Side-chain replacements in a minibinder against a response regulator receiver protein

The target is a response regulator receiver protein from Herpetosiphon.

Target sequence: MSTIVAYVPDLMFGVRVRDVLQQLGYQALVADSLAAAQQALAPDLALLIVDLRGETTATSALVKAAKALDPNLPVLAFGSHVDVERQKAAREAGCDKVVANSKFSSDLPGLIATLVRQPSAS

Starting binder: SEQEKEIERIKKQIRETVKKLKEKGLDPKILKQVEGHQKDILYYLSKSKEELKEFGVDLKGEIKWAKYFLSFIRKLLKMLN

In silico complex, binder last:
Amino acid sequence: MSTIVAYVPDLMFGVRVRDVLQQLGYQALVADSLAAAQQALAPDLALLIVDLRGETTATSALVKAAKALDPNLPVLAFGSHVDVERQKAAREAGCDKVVANSKFSSDLPGLIATLVRQPSAS
Amino acid sequence: SEQEKEIERIKKQIRETVKKLKEKGLDPKILKQVEGHQKDILYYLSKSKEELKEFGVDLKGEIKWAKYFLSFIRKLLKMLN
């Protein structure tokens, strides 16, 4: 069972993420605080999802911590397209893909399928 | 156009539902999240198709997200009576 960690303090998107991950068969660790998200970081996670509506320094630190622990961990971030500085900071911190809230909500299963890594078996 | 009429109806329904959530005393932390989503959605729905393409989104996707949001906040309102 592959594990996905999500830092999503927003109620609406938290519900969406939990529902989609359960339907796809992932073990989901959906954290509504930065501390819980950081405690959930581990080697061999399939994906990290990050809601950019949080404080930029904190979300950047989470992404950097995840990449320091596992440089190959794919990271999907989502947030408002009008916040160009948040999107830029997310990419600079190491996010592999940054999408609008609308794209995240409407196509989360497709985004996960594209980004999730397979565990190294051999 | 019919799409423009649908967009204006969705905008109106979102504004009315958020107003009712505030009047009913929705948890302040959740209300702040709801009001943030409302601001973003109304902003994108005010844009032309050309402007939306520059953001990497399309109007049909924005309408679908707005409808999902409206459904969600209507459920919140029912929980508050």

Every structure and every effect on binding described here is computed, not measured.

Problem: With the starting binder as the baseline, what does Y43F in helix 2 do?

Solution: Predicted affinity is about the same, so the baseline stays. The binder's Tyr43 rests against the target's Val82, and Phe does likewise, which suggests the hydroxyl adds little.

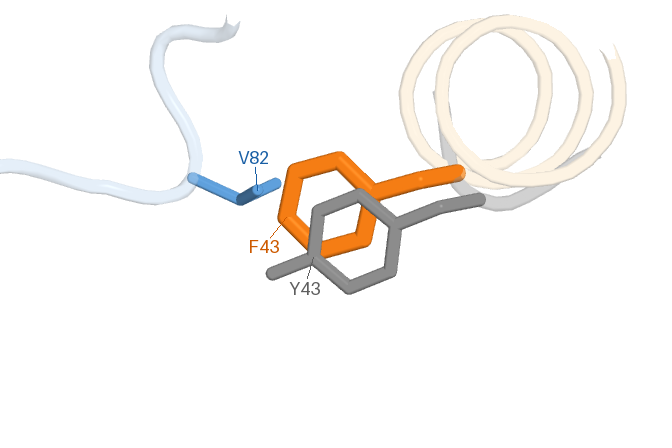
Y43F beside the target's Val82, with the old side chain gray, the new one orange and the target blue. Each close-up shows one of several predicted models, with close polar atoms joined by dashes; the text counts only contacts that most of the models share.

Problem: How does the replacement F69Q in helix 4 fare?

Solution: It is level with the baseline by the score and is not kept. Gln touches the target's Met12 as Phe did, so this contact apparently needs no aromatic ring.

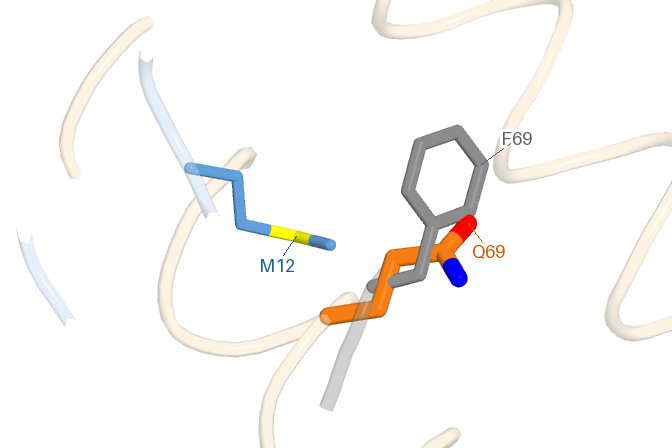
F69Q beside the target's Met12.

Problem: What happens with Q33F in helix 2?

Solution: The design is far less likely to bind, by the model, and is dropped. The binder's Gln33 hydrogen-bonds to the target's backbone at Pro9 and Leu11 and lies against Asp10. A Phe side chain cannot make those bonds, which may be why no reliable binding arrangement emerges.

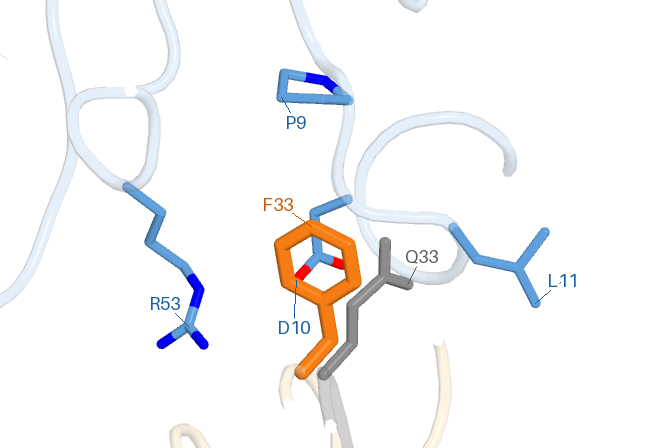
Q33F with the target's Pro9, Asp10, Leu11 and Arg53.

Problem: What about Y43K in helix 2?

Solution: Predicted affinity decreases sharply, and Tyr stays. With Lys replacing the ring that met the target's Val82, the binder's placement becomes uncertain. Since Phe is tolerated, the likely trouble is losing the ring or adding a positive charge.

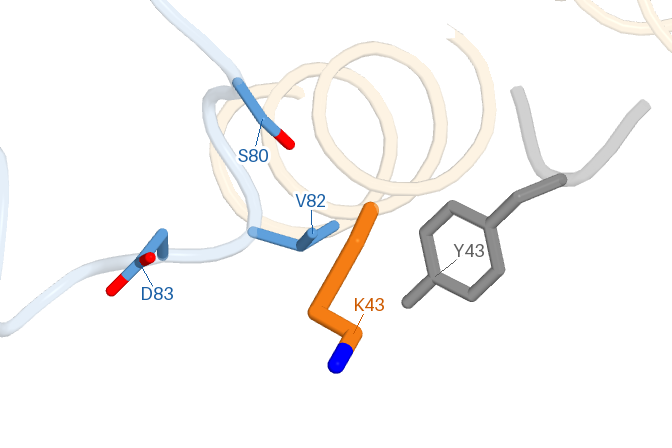
Y43K laid onto the earlier design's pose, with the target's Ser80, Val82 and Asp83.

Problem: How does Q33N in helix 2 compare?

Solution: It is predicted to weaken binding greatly and is discarded. Asn hydrogen-bonds to the target's Asp10 but loses Gln's bonds to the backbone of Pro9 and Leu11. A new contact between the binder's Val57 and the target's His81 does not compensate. Asn has the same amide on a chain one carbon shorter, so reach seems to matter.

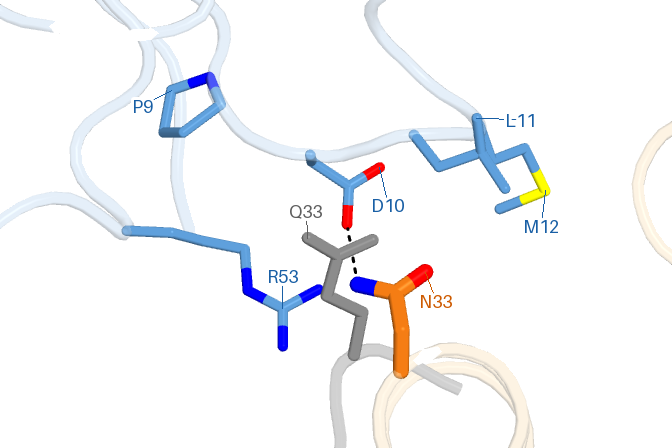
Q33N with the target's Pro9, Asp10, Leu11, Met12 and Arg53.

Problem: What is the effect of H37I in helix 2?

Solution: The design is inferior by the score, so His stays. The binder's His37 hydrogen-bonds to the target's Asp10 and nestles against Asp10, Met12 and Phe13. Ile touches the target's Met12 and Arg53 but cannot bond to Asp10, a plausible cause of the decline. Elsewhere, the binder's Asp40 gains a hydrogen bond to the target's Ser80, and the binder's Val57 meets the target's His81, without making up the difference.

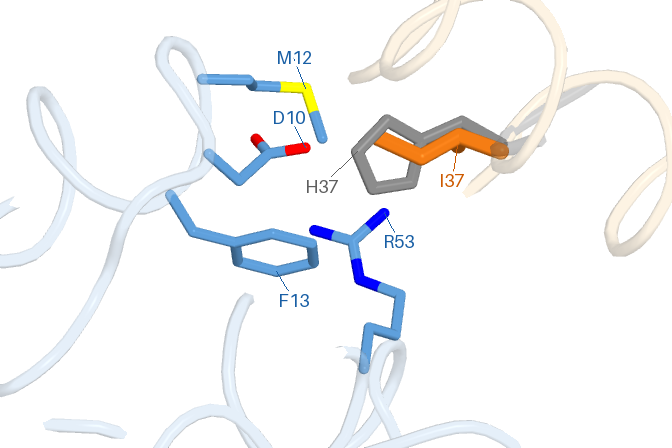
H37I with the target's Asp10, Met12, Phe13 and Arg53.

Problem: What does I30W do in helix 2?

Solution: Predicted affinity decreases steeply, and the baseline stands. The binder's Ile30 makes a hydrophobic contact with the target's Leu11, whereas the Trp design cannot be placed with confidence. The indole may be too bulky for this spot.

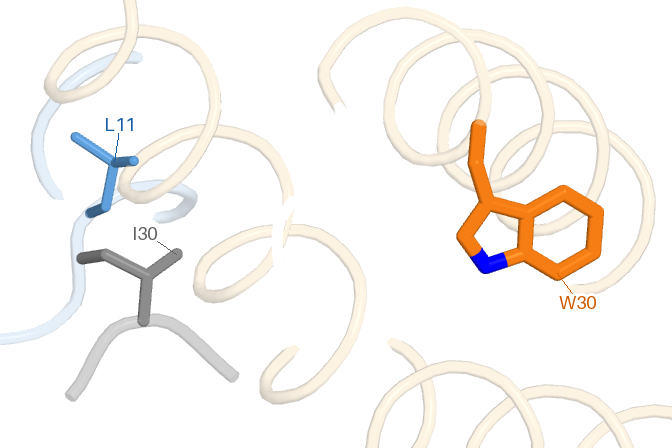
I30W laid onto the earlier design's pose, beside the target's Leu11.

Problem: And I30M at the same position?

Solution: This replacement is predicted to weaken binding and is set aside. Met still touches the target's Leu11, so the contacts alone do not explain the loss. Perhaps branched Ile fits more snugly than flexible Met.

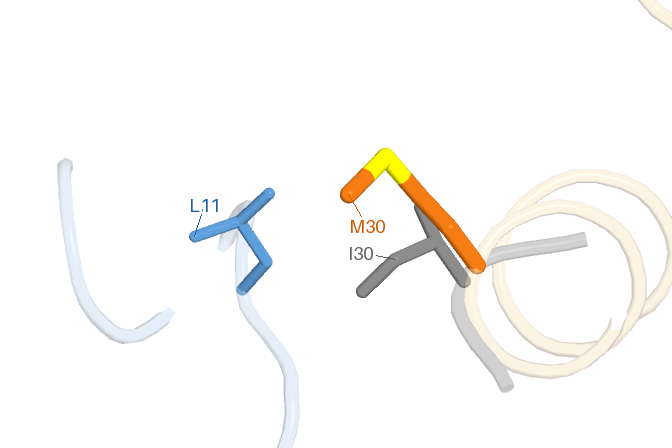
I30M beside the target's Leu11.

Problem: How does I30R fare?

Solution: By the model, the design is much less likely to bind, so Ile remains. No dependable complex is predicted. A long, charged side chain is probably a poor substitute for Ile against the target's nonpolar Leu11.

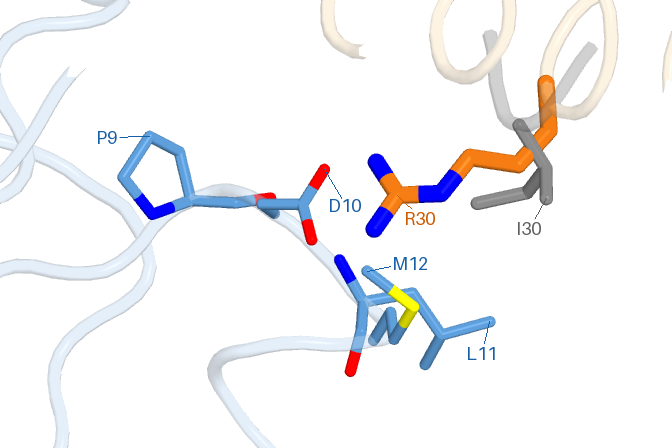
I30R laid onto the earlier design's pose, with the target's Pro9, Asp10, Leu11 and Met12.

Problem: What happens with D40E in helix 2?

Solution: Predicted affinity increases, and this design becomes the baseline. The binder's Asp40 only grazes the target's Ser80 and Asn101, while Glu settles against Ser80 and hydrogen-bonds to Asn101. The charge is unchanged, so the extra carbon probably helps by bringing the carboxylate within bonding distance.

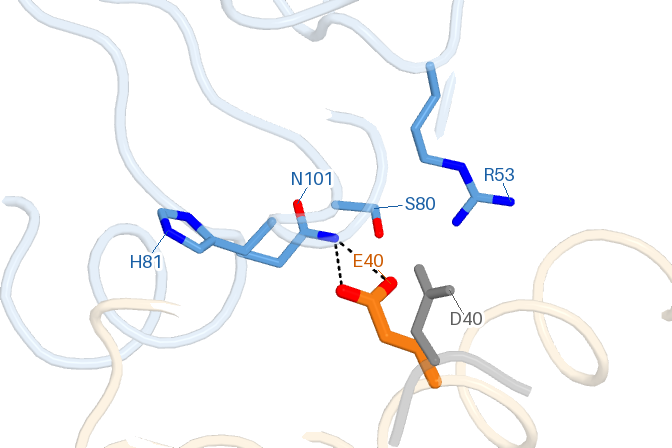
D40E with the target's Arg53, Ser80, His81 and Asn101.

Problem: What about W65F in helix 4?

Solution: The design is superior by the score, and W65F joins D40E in the baseline. Phe keeps Trp's contacts with the target's Phe13, Asn101, Ser102 and Ser105, and adds Met12. The smaller ring may sit more comfortably among these residues.

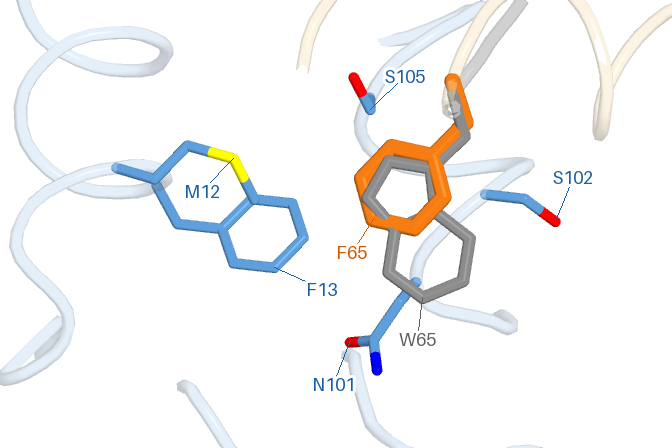
W65F with the target's Met12, Phe13, Asn101, Ser102 and Ser105.

Problem: How does K64T in helix 4 compare?

Solution: Predicted affinity hardly moves, and Lys stays. The binder's Lys64 touches the target's Ser106 and hydrogen-bonds to its backbone, whereas Thr makes no lasting contact. Meanwhile, the binder's Tyr43 and Tyr44 regain contact with the target's Val82, Tyr44 also bonding to its backbone. These shifts may cancel, or Lys may contribute little.

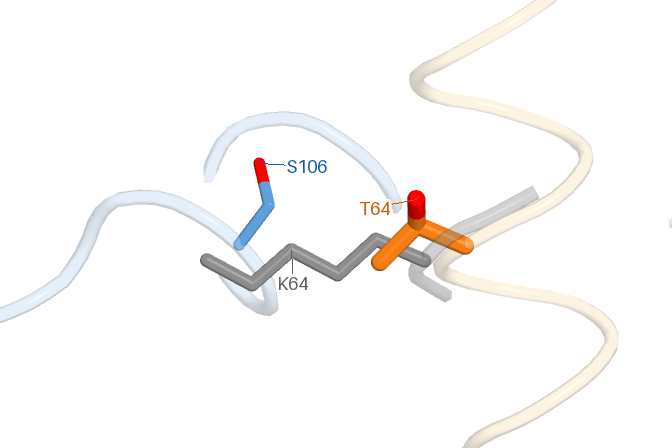
K64T beside the target's Ser106.

Problem: What does Y68K do in helix 4?

Solution: The design is about as likely to bind, by the model, and is not adopted. Tyr lies against the target's Met12 and Arg16; Lys gives that up and puts a positive charge near Arg16. The binder's Lys64 also lets go of the target's Ser106. Renewed contacts from the binder's Tyr43 and Tyr44 to the target's Val82 might offset this, but the contacts give no clear explanation.

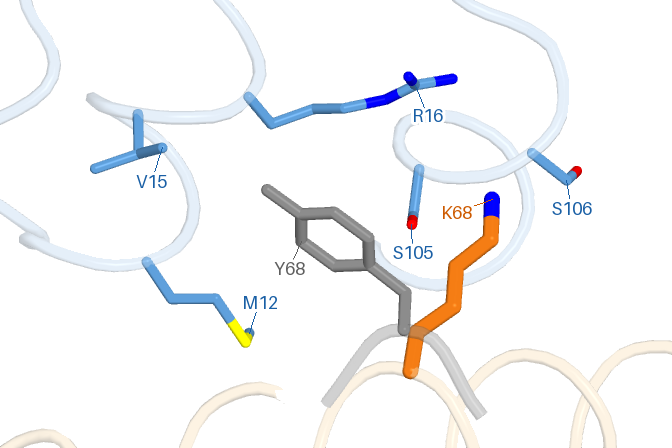
Y68K with the target's Met12, Val15, Arg16, Ser105 and Ser106.

Problem: What is the effect of F65N in helix 4?

Solution: It roughly ties by the score, so Phe stays. Asn leaves the target's Met12, Phe13 and Asn101, instead hydrogen-bonding to Ser105 and the backbone of Ser102 and Ser106. The binder's Lys64 loses its packing against the target's Ser106 and sits near the like-charged Arg16. Polar bonds seem able to stand in for the ring's packing.

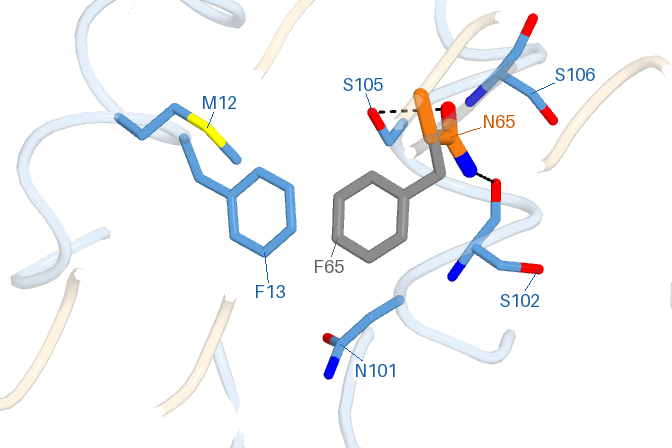
F65N with the target's Met12, Phe13, Asn101, Ser102, Ser105 and Ser106.

Problem: And F65Y at the same position?

Solution: Predicted affinity is essentially unchanged, and the baseline holds. Tyr meets the same target residues as Phe, with no evident benefit from its hydroxyl. The binder's Lys64 loses its bond to the target's Ser106 backbone at no apparent cost.

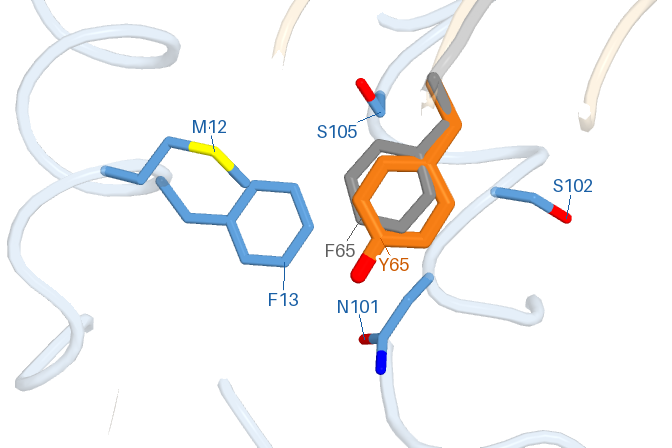
F65Y with the target's Met12, Phe13, Asn101, Ser102 and Ser105.

Problem: How does H37N in helix 2 fare?

Solution: It is predicted to leave binding much as it was and is not carried forward. Asn loses His's packing but keeps a hydrogen bond to the target's Asp10 and adds one to Arg53. Set beside H37I, this suggests that bonding to Asp10 matters more than having a ring.

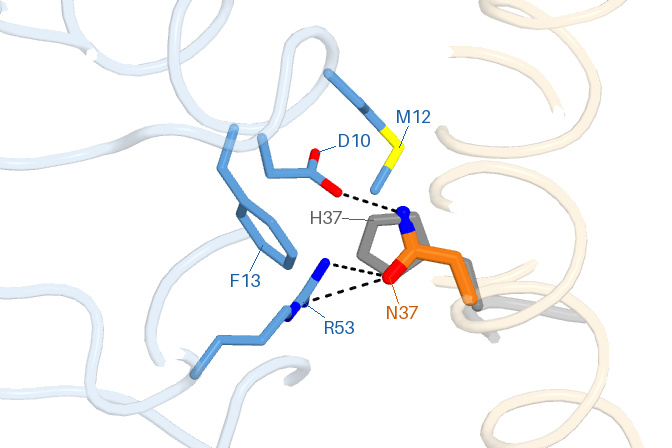
H37N with the target's Asp10, Met12, Phe13 and Arg53.

Problem: What happens with G61D in helix 4?

Solution: The replacement is predicted to strengthen binding and enters the baseline. Gly, with no side chain, scarcely reaches the target's Ser102 and Ser106. Asp fits against the target's Ser102, Lys103 and Ser106 and hydrogen-bonds to Ser106, and its negative charge may suit Lys103. Elsewhere on the binder, Tyr44 regains its packing and backbone bond with the target's Val82, Glu62 leans on the target's Ser102, and Lys64 loses its bond to the target's Ser106 backbone.

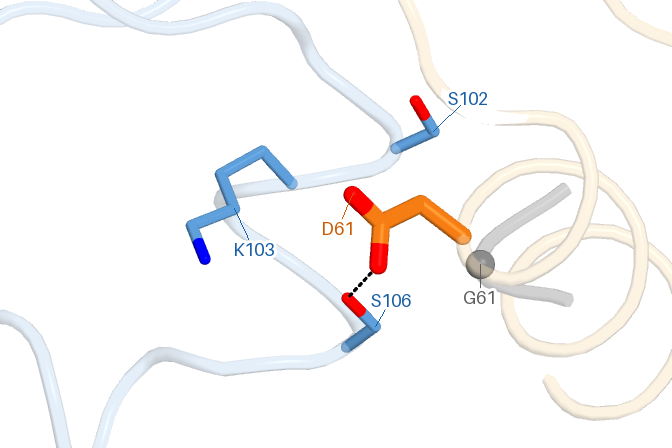
G61D with the target's Ser102, Lys103 and Ser106.

The best design overall carries D40E, G61D and W65F. It is far superior to the start by the score, and its interface is predicted with confidence.

Final binder: SEQEKEIERIKKQIRETVKKLKEKGLDPKILKQVEGHQKEILYYLSKSKEELKEFGVDLKDEIKFAKYFLSFIRKLLKMLN

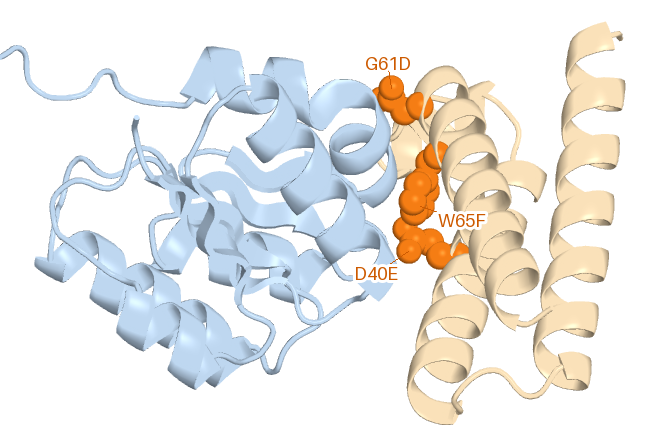
The final complex, with the target pale blue, the binder pale orange and side chains that differ from the start as orange spheres.

The predictions favor a binder whose helix 2 closely matches the target from Pro9 to Phe13. That means Ile at binder position 30 against Leu11, Gln at 33 to reach the target's backbone, and His or Asn at 37 to bond with Asp10. Facing the target from Asn101 to Ser106, they favor Glu at 40, Asp at 61 and something smaller than Trp at 65, where Phe, Tyr and Asn do similarly well.

An aromatic ring is favored at binder position 43, although its contact with the target's Val82 comes and goes. Positions 64, 68 and 69 each tolerate the replacement tried, while the binder's Tyr44, Phe55, Val57, Glu62 and Phe72 make contacts whose importance is untested. The choices to avoid, by these predictions, are Trp, Arg or Met at 30, Phe or Asn at 33, Ile at 37 and Lys at 43.